The target was a peptidase M41 domain-containing protein from Acinetobacter, possibly a single domain of the full protein.

Target sequence: MLNEDEQLLWHIAVHEAGHLLACAVFGKNLASDQSFIIEMNKNGLDINGIQTSGHVSLDLSQYEKQENFKEWLMINYLMGYRADLLINGTANETLFENDQKCWNKCAAENKMNSLEQNLTLFKQHTKISDDFIKLNQFFIKKMANLLIKKQTLVYKDVESLLNQIKFTSEFPLFTLS

Starting 63-residue minibinder: LNYDDLTPDQQFFVRRFEKFLNGEDDDDDVLPSLEIDEKTGKRIGRFSSSHPKNGQKLIPAPE

Co-folded model of the target and the binder:
Amino acid sequence: MLNEDEQLLWHIAVHEAGHLLACAVFGKNLASDQSFIIEMNKNGLDINGIQTSGHVSLDLSQYEKQENFKEWLMINYLMGYRADLLINGTANETLFENDQKCWNKCAAENKMNSLEQNLTLFKQHTKISDDFIKLNQFFIKKMANLLIKKQTLVYKDVESLLNQIKFTSEFPLFTLS
Amino acid sequence: LNYDDLTPDQQFFVRRFEKFLNGEDDDDDVLPSLEIDEKTGKRIGRFSSSHPKNGQKLIPAPE
Repeated sequence: MLNEDEQLLWHIAVHEAGHLLACAVFGKNLASDQSFIIEMNKNGLDINGIQTSGHVSLDLSQYEKQENFKEWLMINYLMGYRADLLINGTANETLFENDQKCWNKCAAENKMNSLEQNLTLFKQHTKISDDFIKLNQFFIKKMANLLIKKQTLVYKDVESLLNQIKFTSEFPLFTLS
Repeated sequence: LNYDDLTPDQQFFVRRFEKFLNGEDDDDDVLPSLEIDEKTGKRIGRFSSSHPKNGQKLIPAPE
């Protein structure tokens, strides 16, 4: 039985584990990425004057010009939220707030027909995210436990579990060096 | 668009997206997910969760 503080820790950790799962597409390139880190703090982290509860950060320089980058980016904006929803049975509204703003800006194309078209895009992206999350629920749960325990994770902490991830056919992939 | 046909998570998304289309509350305090690290010149991605200030609101999963 979890109290409110423990429930919040789980929502944050599962949310960040969702973003980490999306980063599995980068494979062993993460081993040499000095920027790669996962952090959480239920009392808040100040990033550029904005209070956050956690983040996954990495060097995207070698991927940003690849064909699948924009699709991966938009799906990853949903991965924290969808992981939270699917694993915990409810999603914390606030944890998703910044990610949805980022998704919305990327999705904005044509305002006259955009609501239905953007809902269709959202459904397409959530099908991709949810299939990937459902296939890898063990990864999400184990990472969330580890993140709550350690608060900060680097590649060595997550390497073994990242090697166990199975990819769904529709999840965007990259060319790795 | 018929809201009654949407799951609760889709309704939540649609309400927030409508606010975005109407120019409401979407440009303030956005933490960019992509930034240039000034020291290294690298494109850093940062995928963060916003911190709850007061009470938690929860979105139920679809069945």

The site spanned a target strand running from S53 to D59, a second strand around A91, and neighboring helices bearing H15, L73, Y81, Q100 and L115. All structures and changes in binding described here were computed, not measured.

## Mutant 1: D27F and I59V

The D27F and I59V changes were predicted to spare affinity. Binder F27 lay against target K101 and K105, where aspartate had only grazed K105. Binder V59 retained isoleucine's backbone hydrogen bond to target A91 and its contact with E93. Neither change was kept.

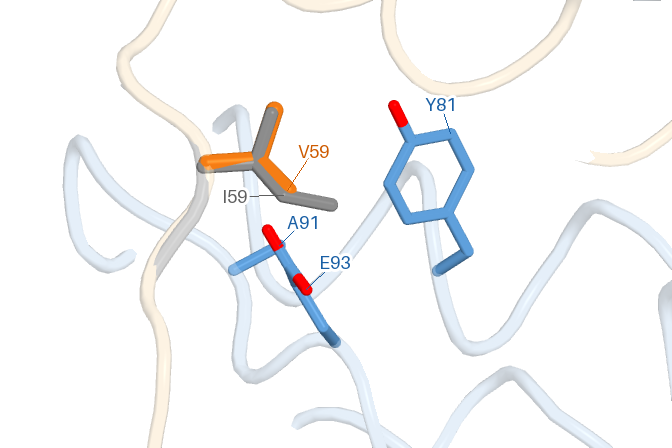
I59V near target Y81, A91 and E93, with the old side chain gray, the new one orange and target residues blue. Dashes in these pictures mark polar contacts in a single prediction; the text follows the consensus of the predictions, so the two can differ.

## Mutant 2: Q56S and I59V

With the starting design as baseline, Q56S and I59V left predicted affinity level. In the binder loop, S56 still hydrogen-bonded to target N92 but no longer reached L8. V59 again preserved the strand pairing, which uses backbone atoms. The pair was set aside.

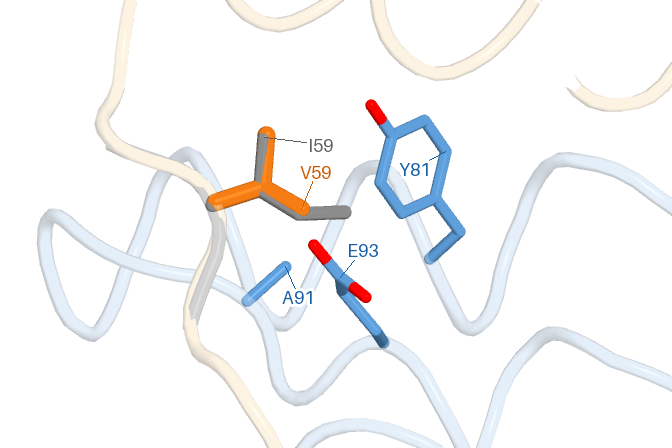
I59V beside target Y81, A91 and E93.

## Mutant 3: F20M and S33G

With F20M and S33G made, binding was expected to be comparable. On the binder helix, M20 touched target N104 but lost the ring's contacts with K105 and A108. Glycine removed the hydrogen bond from binder loop position 33 to target Y77. Both losses seemed tolerable, and the starting design remained the current lead.

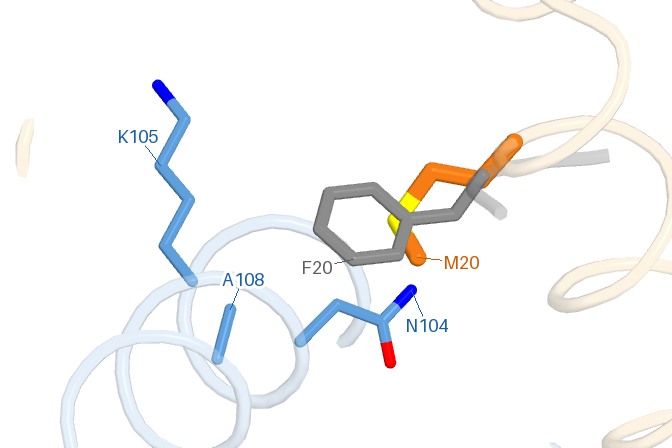
F20M with target N104, K105 and A108.

## Mutant 4: F17A and L21A

For F17A and L21A, the computed verdict was neutral. Alanine gave up most of binder F17's packing against target N104, L115 and N118, while L21 had been marginal already. Binder F13 picked up N118, perhaps compensating. The changes were not retained.

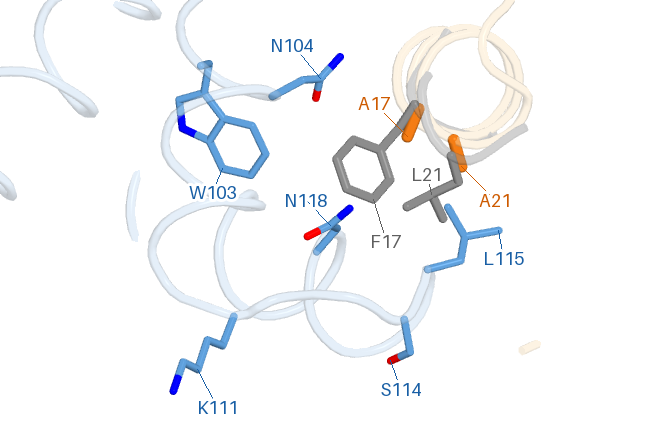
F17A and L21A facing target W103, N104, S114, L115 and N118.

## Mutant 5: Q10E and H51L

The Q10E and H51L variant was predicted to bind more tightly than the current lead. Binder helix residue E10 settled against target L119, whereas glutamine had only skimmed F122 and K123. Binder loop residue L51 surrendered histidine's hydrogen bonds to the backbone of target K42 and G44 but still packed against G44, Q51, T52 and S53.

Next door, binder S49 gained hydrogen bonds to target S53, so the loop may have seated better. Neither change could be credited alone, and both entered the current lead.

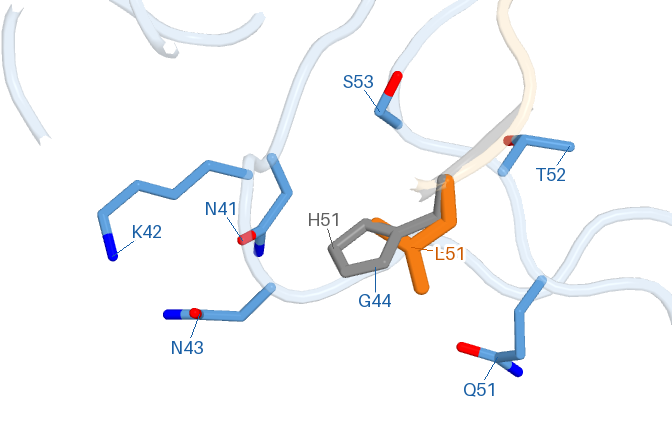
H51L among target K42, N43, G44, Q51, T52 and S53.

## Mutant 6: I44K and K57R

The I44K and K57R changes spared modelled affinity. On the binder's second strand, K44 lost isoleucine's contact with target D59. Binder R57 kept its backbone bond to target E93 and added a salt bridge. Gain and loss may have cancelled, and the current lead stood.

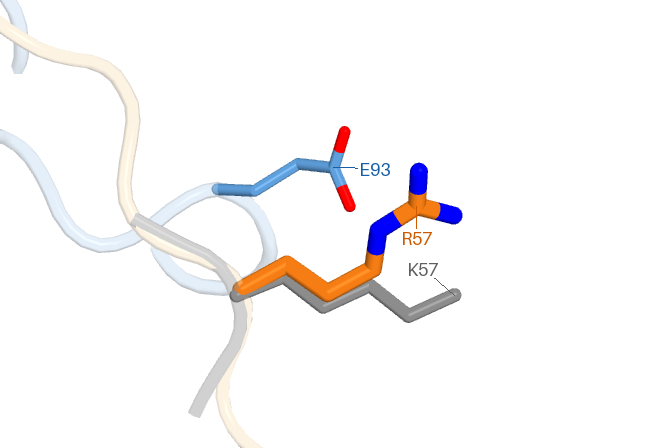
K57R beside target E93.

## Mutant 7: D29E and R46L

Against the current lead, D29E and R46L held predicted affinity at baseline. The longer acid at binder loop position 29 lost the salt bridge to target K101. Binder L46 rested on target I47 and H55, giving nonpolar contact where arginine had made little. This trade was not adopted.

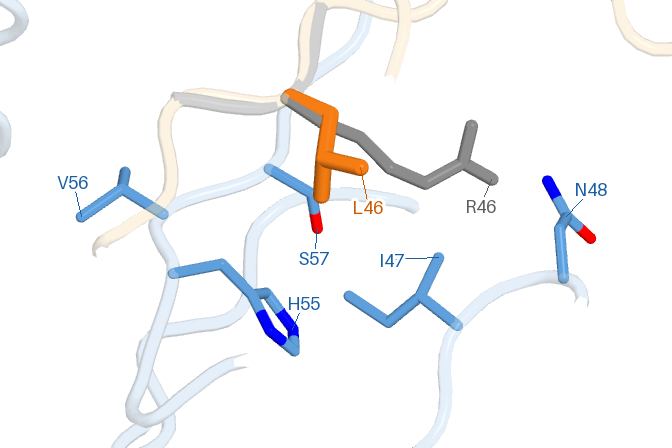
R46L near target I47, N48, H55 and S57.

## Mutant 8: R16G and L31V

With R16G and L31V made, binding was expected to be better. Glycine removed binder R16's contacts with target E97 and Q100 and its hydrogen bond to the E93 backbone. Binder V31 preserved leucine's packing on target I47 and I50 and its backbone bond to N98.

The local contacts did not explain the gain. Binder L1 and L6 now met target L119, and binder D9 regained a backbone bond to target Y81, hinting that the helix had resettled. Both changes were carried forward.

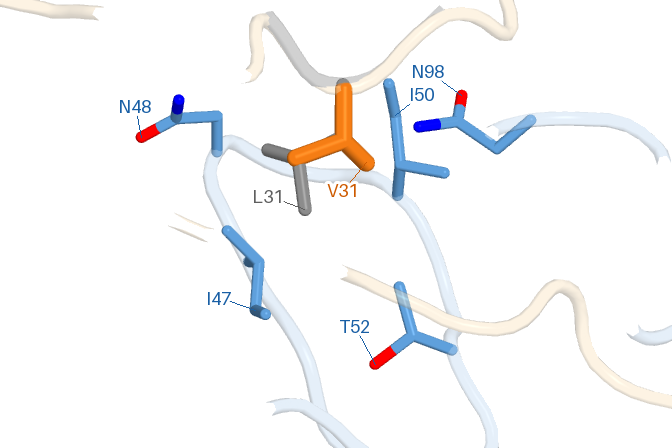
L31V with target I47, I50 and N98.

## Mutant 9: D26K and L34V

For D26K and L34V, the computed verdict was unfavorable. On the binder's first strand, V34 kept target L73 and touched L60 but lost F69, perhaps being too short for this hydrophobic patch. Binder K26 made no lasting contact, though replacing an acid with a base near target K101 could also have hurt. Both were dropped.

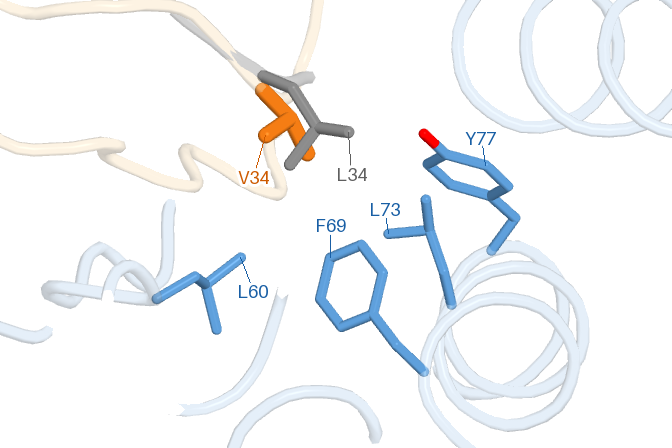
L34V facing target L60, F69, L73 and Y77.

## Mutant 10: K42P and F47R

The K42P and F47R variant was predicted to bind far less tightly than the current lead. Binder F47 had filled a largely hydrophobic pocket formed by target H19, L58, L60, W72, L73, N76 and Y77. Arginine, whose charge is costly to bury, lay instead by target I50, T52 and N98, and the pose shifted.

Binder P42 also lost lysine's salt bridge to target D59. The vacated pocket seemed the likelier cause, though it was not tested separately. The pair was rejected.

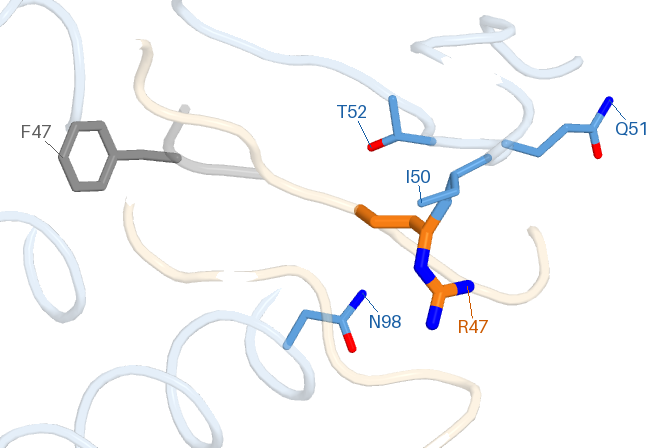
F47R with target I50, Q51, T52 and N98, the old binder overlaid on the new pose.

## Mutant 11: F12V and F17A

The F12V and F17A changes boosted predicted affinity. Binder V12 held on to target Y81 and E93 but released F96, and A17 shed most of the ring's contact with S114, L115 and N118. Elsewhere on the binder helix, D9, F13 and V14 gained packing on target Y81, Q100 and L119, respectively.

Less bulk may have let the helix fit more closely. F17A had been part of a neutral pair in mutant 4, so the gain might have depended on F12V or on the intervening changes. Both joined the current lead.

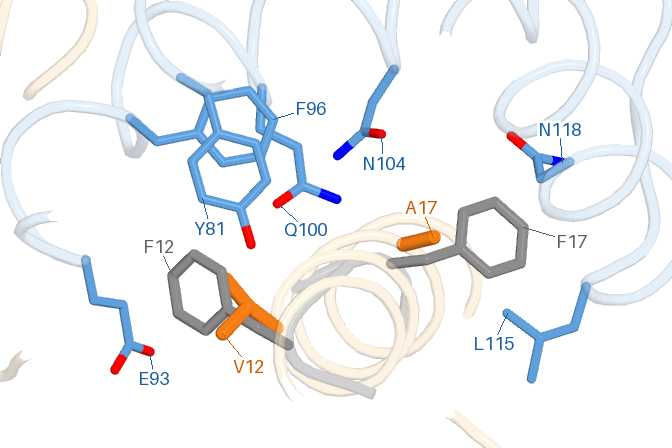
F12V and F17A along target Y81, E93, F96, Q100, N104, L115 and N118.

## Mutant 12: S50P and I59V

Relative to the current lead, S50P and I59V kept modelled affinity unchanged. Proline, lacking an amide hydrogen and a hydroxyl, lost binder S50's bonds to target L95 and N98 but packed against both. Binder V59 stayed paired with target A91 and also touched Y81. Neither was retained.

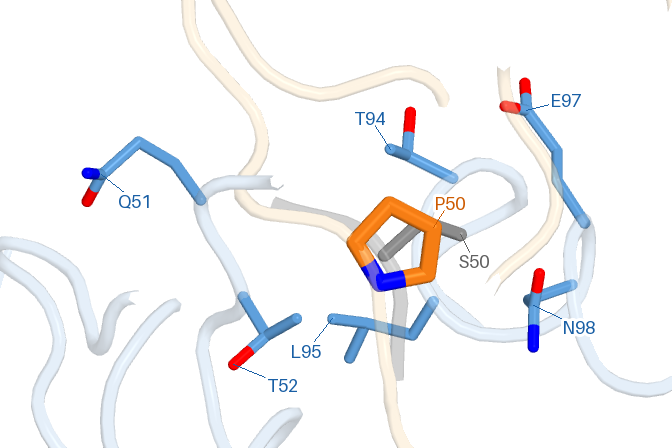
S50P beside target T94, L95 and N98.

## Mutant 13: S49A and S50P

With S49A and S50P made, binding was likely to be comparable in the model. Binder A49 lost serine's hydrogen bond to target E16 and contact with H15 but maintained backbone pairing with S53 and G54. Binder P50 behaved as before. The S49 hydroxyl thus appeared dispensable, and the current lead stayed.

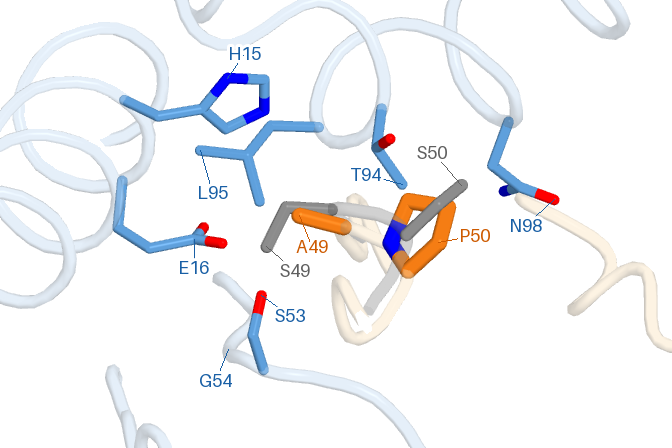
S49A and S50P near target H15, E16, S53, G54, L95 and N98.

## Mutant 14: I44M and Q56S

For I44M and Q56S, the predicted verdict was neutral. Binder M44 kept target D59 and added L58, while binder S56 exchanged target L8 and N92 for a hydrogen bond to T94. Both positions seemed permissive, and the pair was left behind.

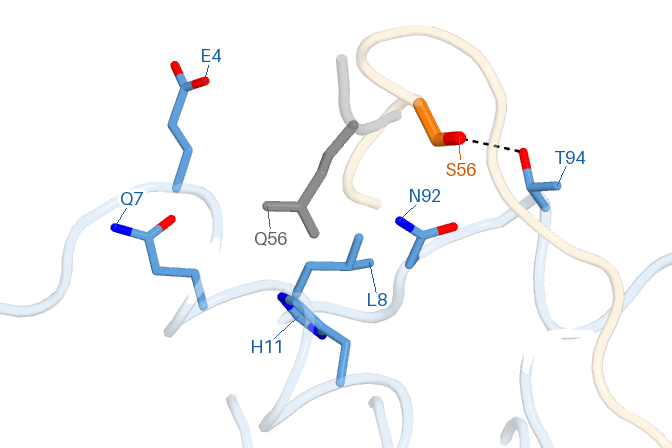
Q56S with target L8, N92 and T94.

## Mutant 15: S49H and G55R

The S49H and G55R variant was expected to bind less tightly than the current lead. Binder H49 reached target I12 and still bonded to E16 but lost the backbone pairing with S53 and G54. Since alanine had preserved that pairing, the larger ring plausibly pried the strands apart. Binder R55 only brushed target L8, although losing glycine could have strained the loop. Both were discarded.

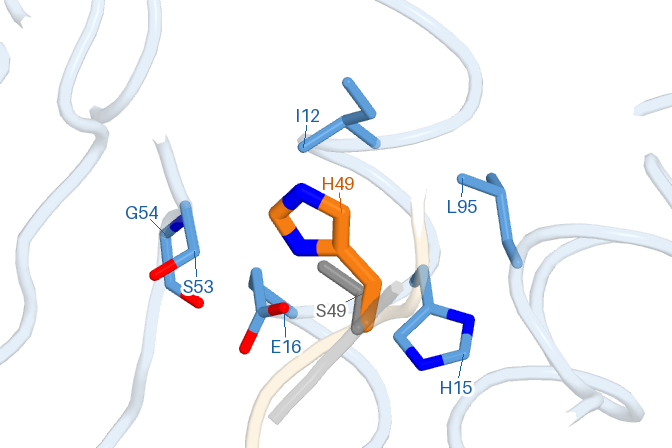
S49H among target I12, H15, E16, S53, G54 and L95.

## Mutant 16: L34I and I59V

The L34I and I59V changes were computed to spare affinity. Binder I34 retained target F69 and L73 and added L60, supporting the idea that valine had been too small there. Binder V59 again kept target A91 and E93. The current lead was unchanged.

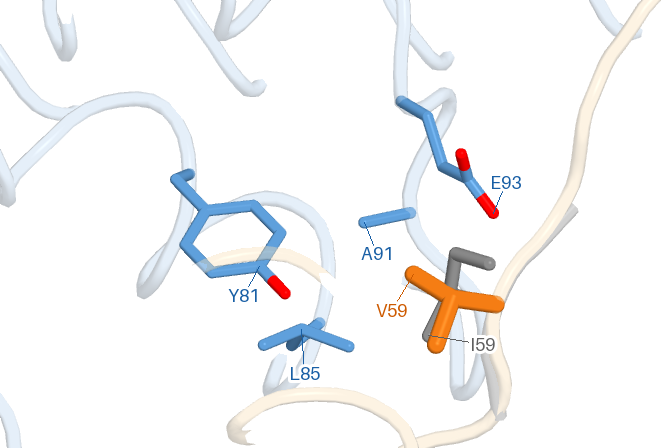
I59V near target Y81, L85, A91 and E93.

## Mutant 17: D27M and L51K

Taking the current lead as baseline, D27M and L51K left predicted affinity about the same. Binder M27 lay along target K101 and K105, as phenylalanine had. Binder K51 lost target S53 but hydrogen-bonded to the N43 backbone, its long chain preserving most of leucine's packing. Neither was kept.

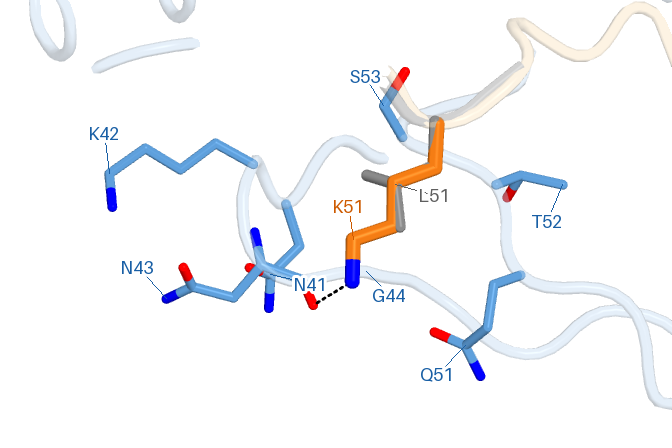
L51K beside target N43, G44, Q51, T52 and S53.

## The resulting design

The best design overall was mutant 11, carrying Q10E, F12V, R16G, F17A, L31V and H51L. It was predicted to bind far better than the starting design, with a confidently modelled interface.

Final sequence: LNYDDLTPDEQVFVRGAEKFLNGEDDDDDVVPSLEIDEKTGKRIGRFSSSLPKNGQKLIPAPE

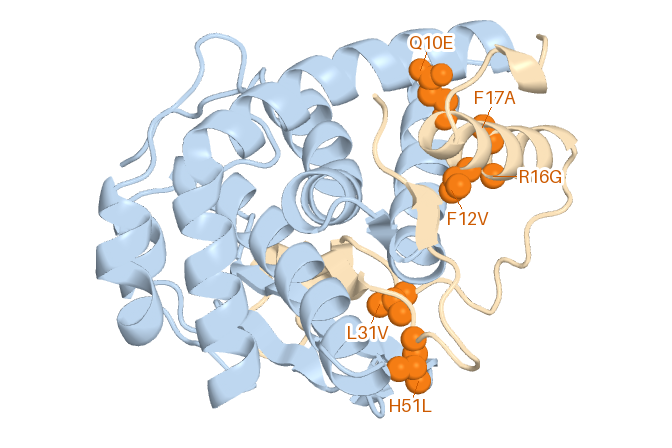
The final complex, with the target pale blue, the binder pale orange and side chains differing from the start as orange spheres.

## What the predictions favored

The predictions favored an aromatic anchor at binder position 47, in the pocket around target W72, L73 and Y77, and leucine or isoleucine at 34, reaching target F69. Backbone pairing from binder 43, 45, 47 and 49 to the target's S53 to L60 stretch, and from binder 59 to target A91, ran through the interface. Serine or alanine suited position 49, either isoleucine or valine suited 59, and both leucine and lysine fitted at 51.

On the binder helix, the favored arrangement combined small residues at 12, 16 and 17 with F13 against target W103 and F122, and D9 in a salt bridge with target R82. Extra contacts at binder 27, 46 or 57 brought no evident predicted gain.

With the caveat that every change was tested in a pair, the predictions argued against a charge at binder 47, a bulky residue at 49 and a shorter side chain at 34. The accompanying K42P, G55R and D26K changes also remained suspect.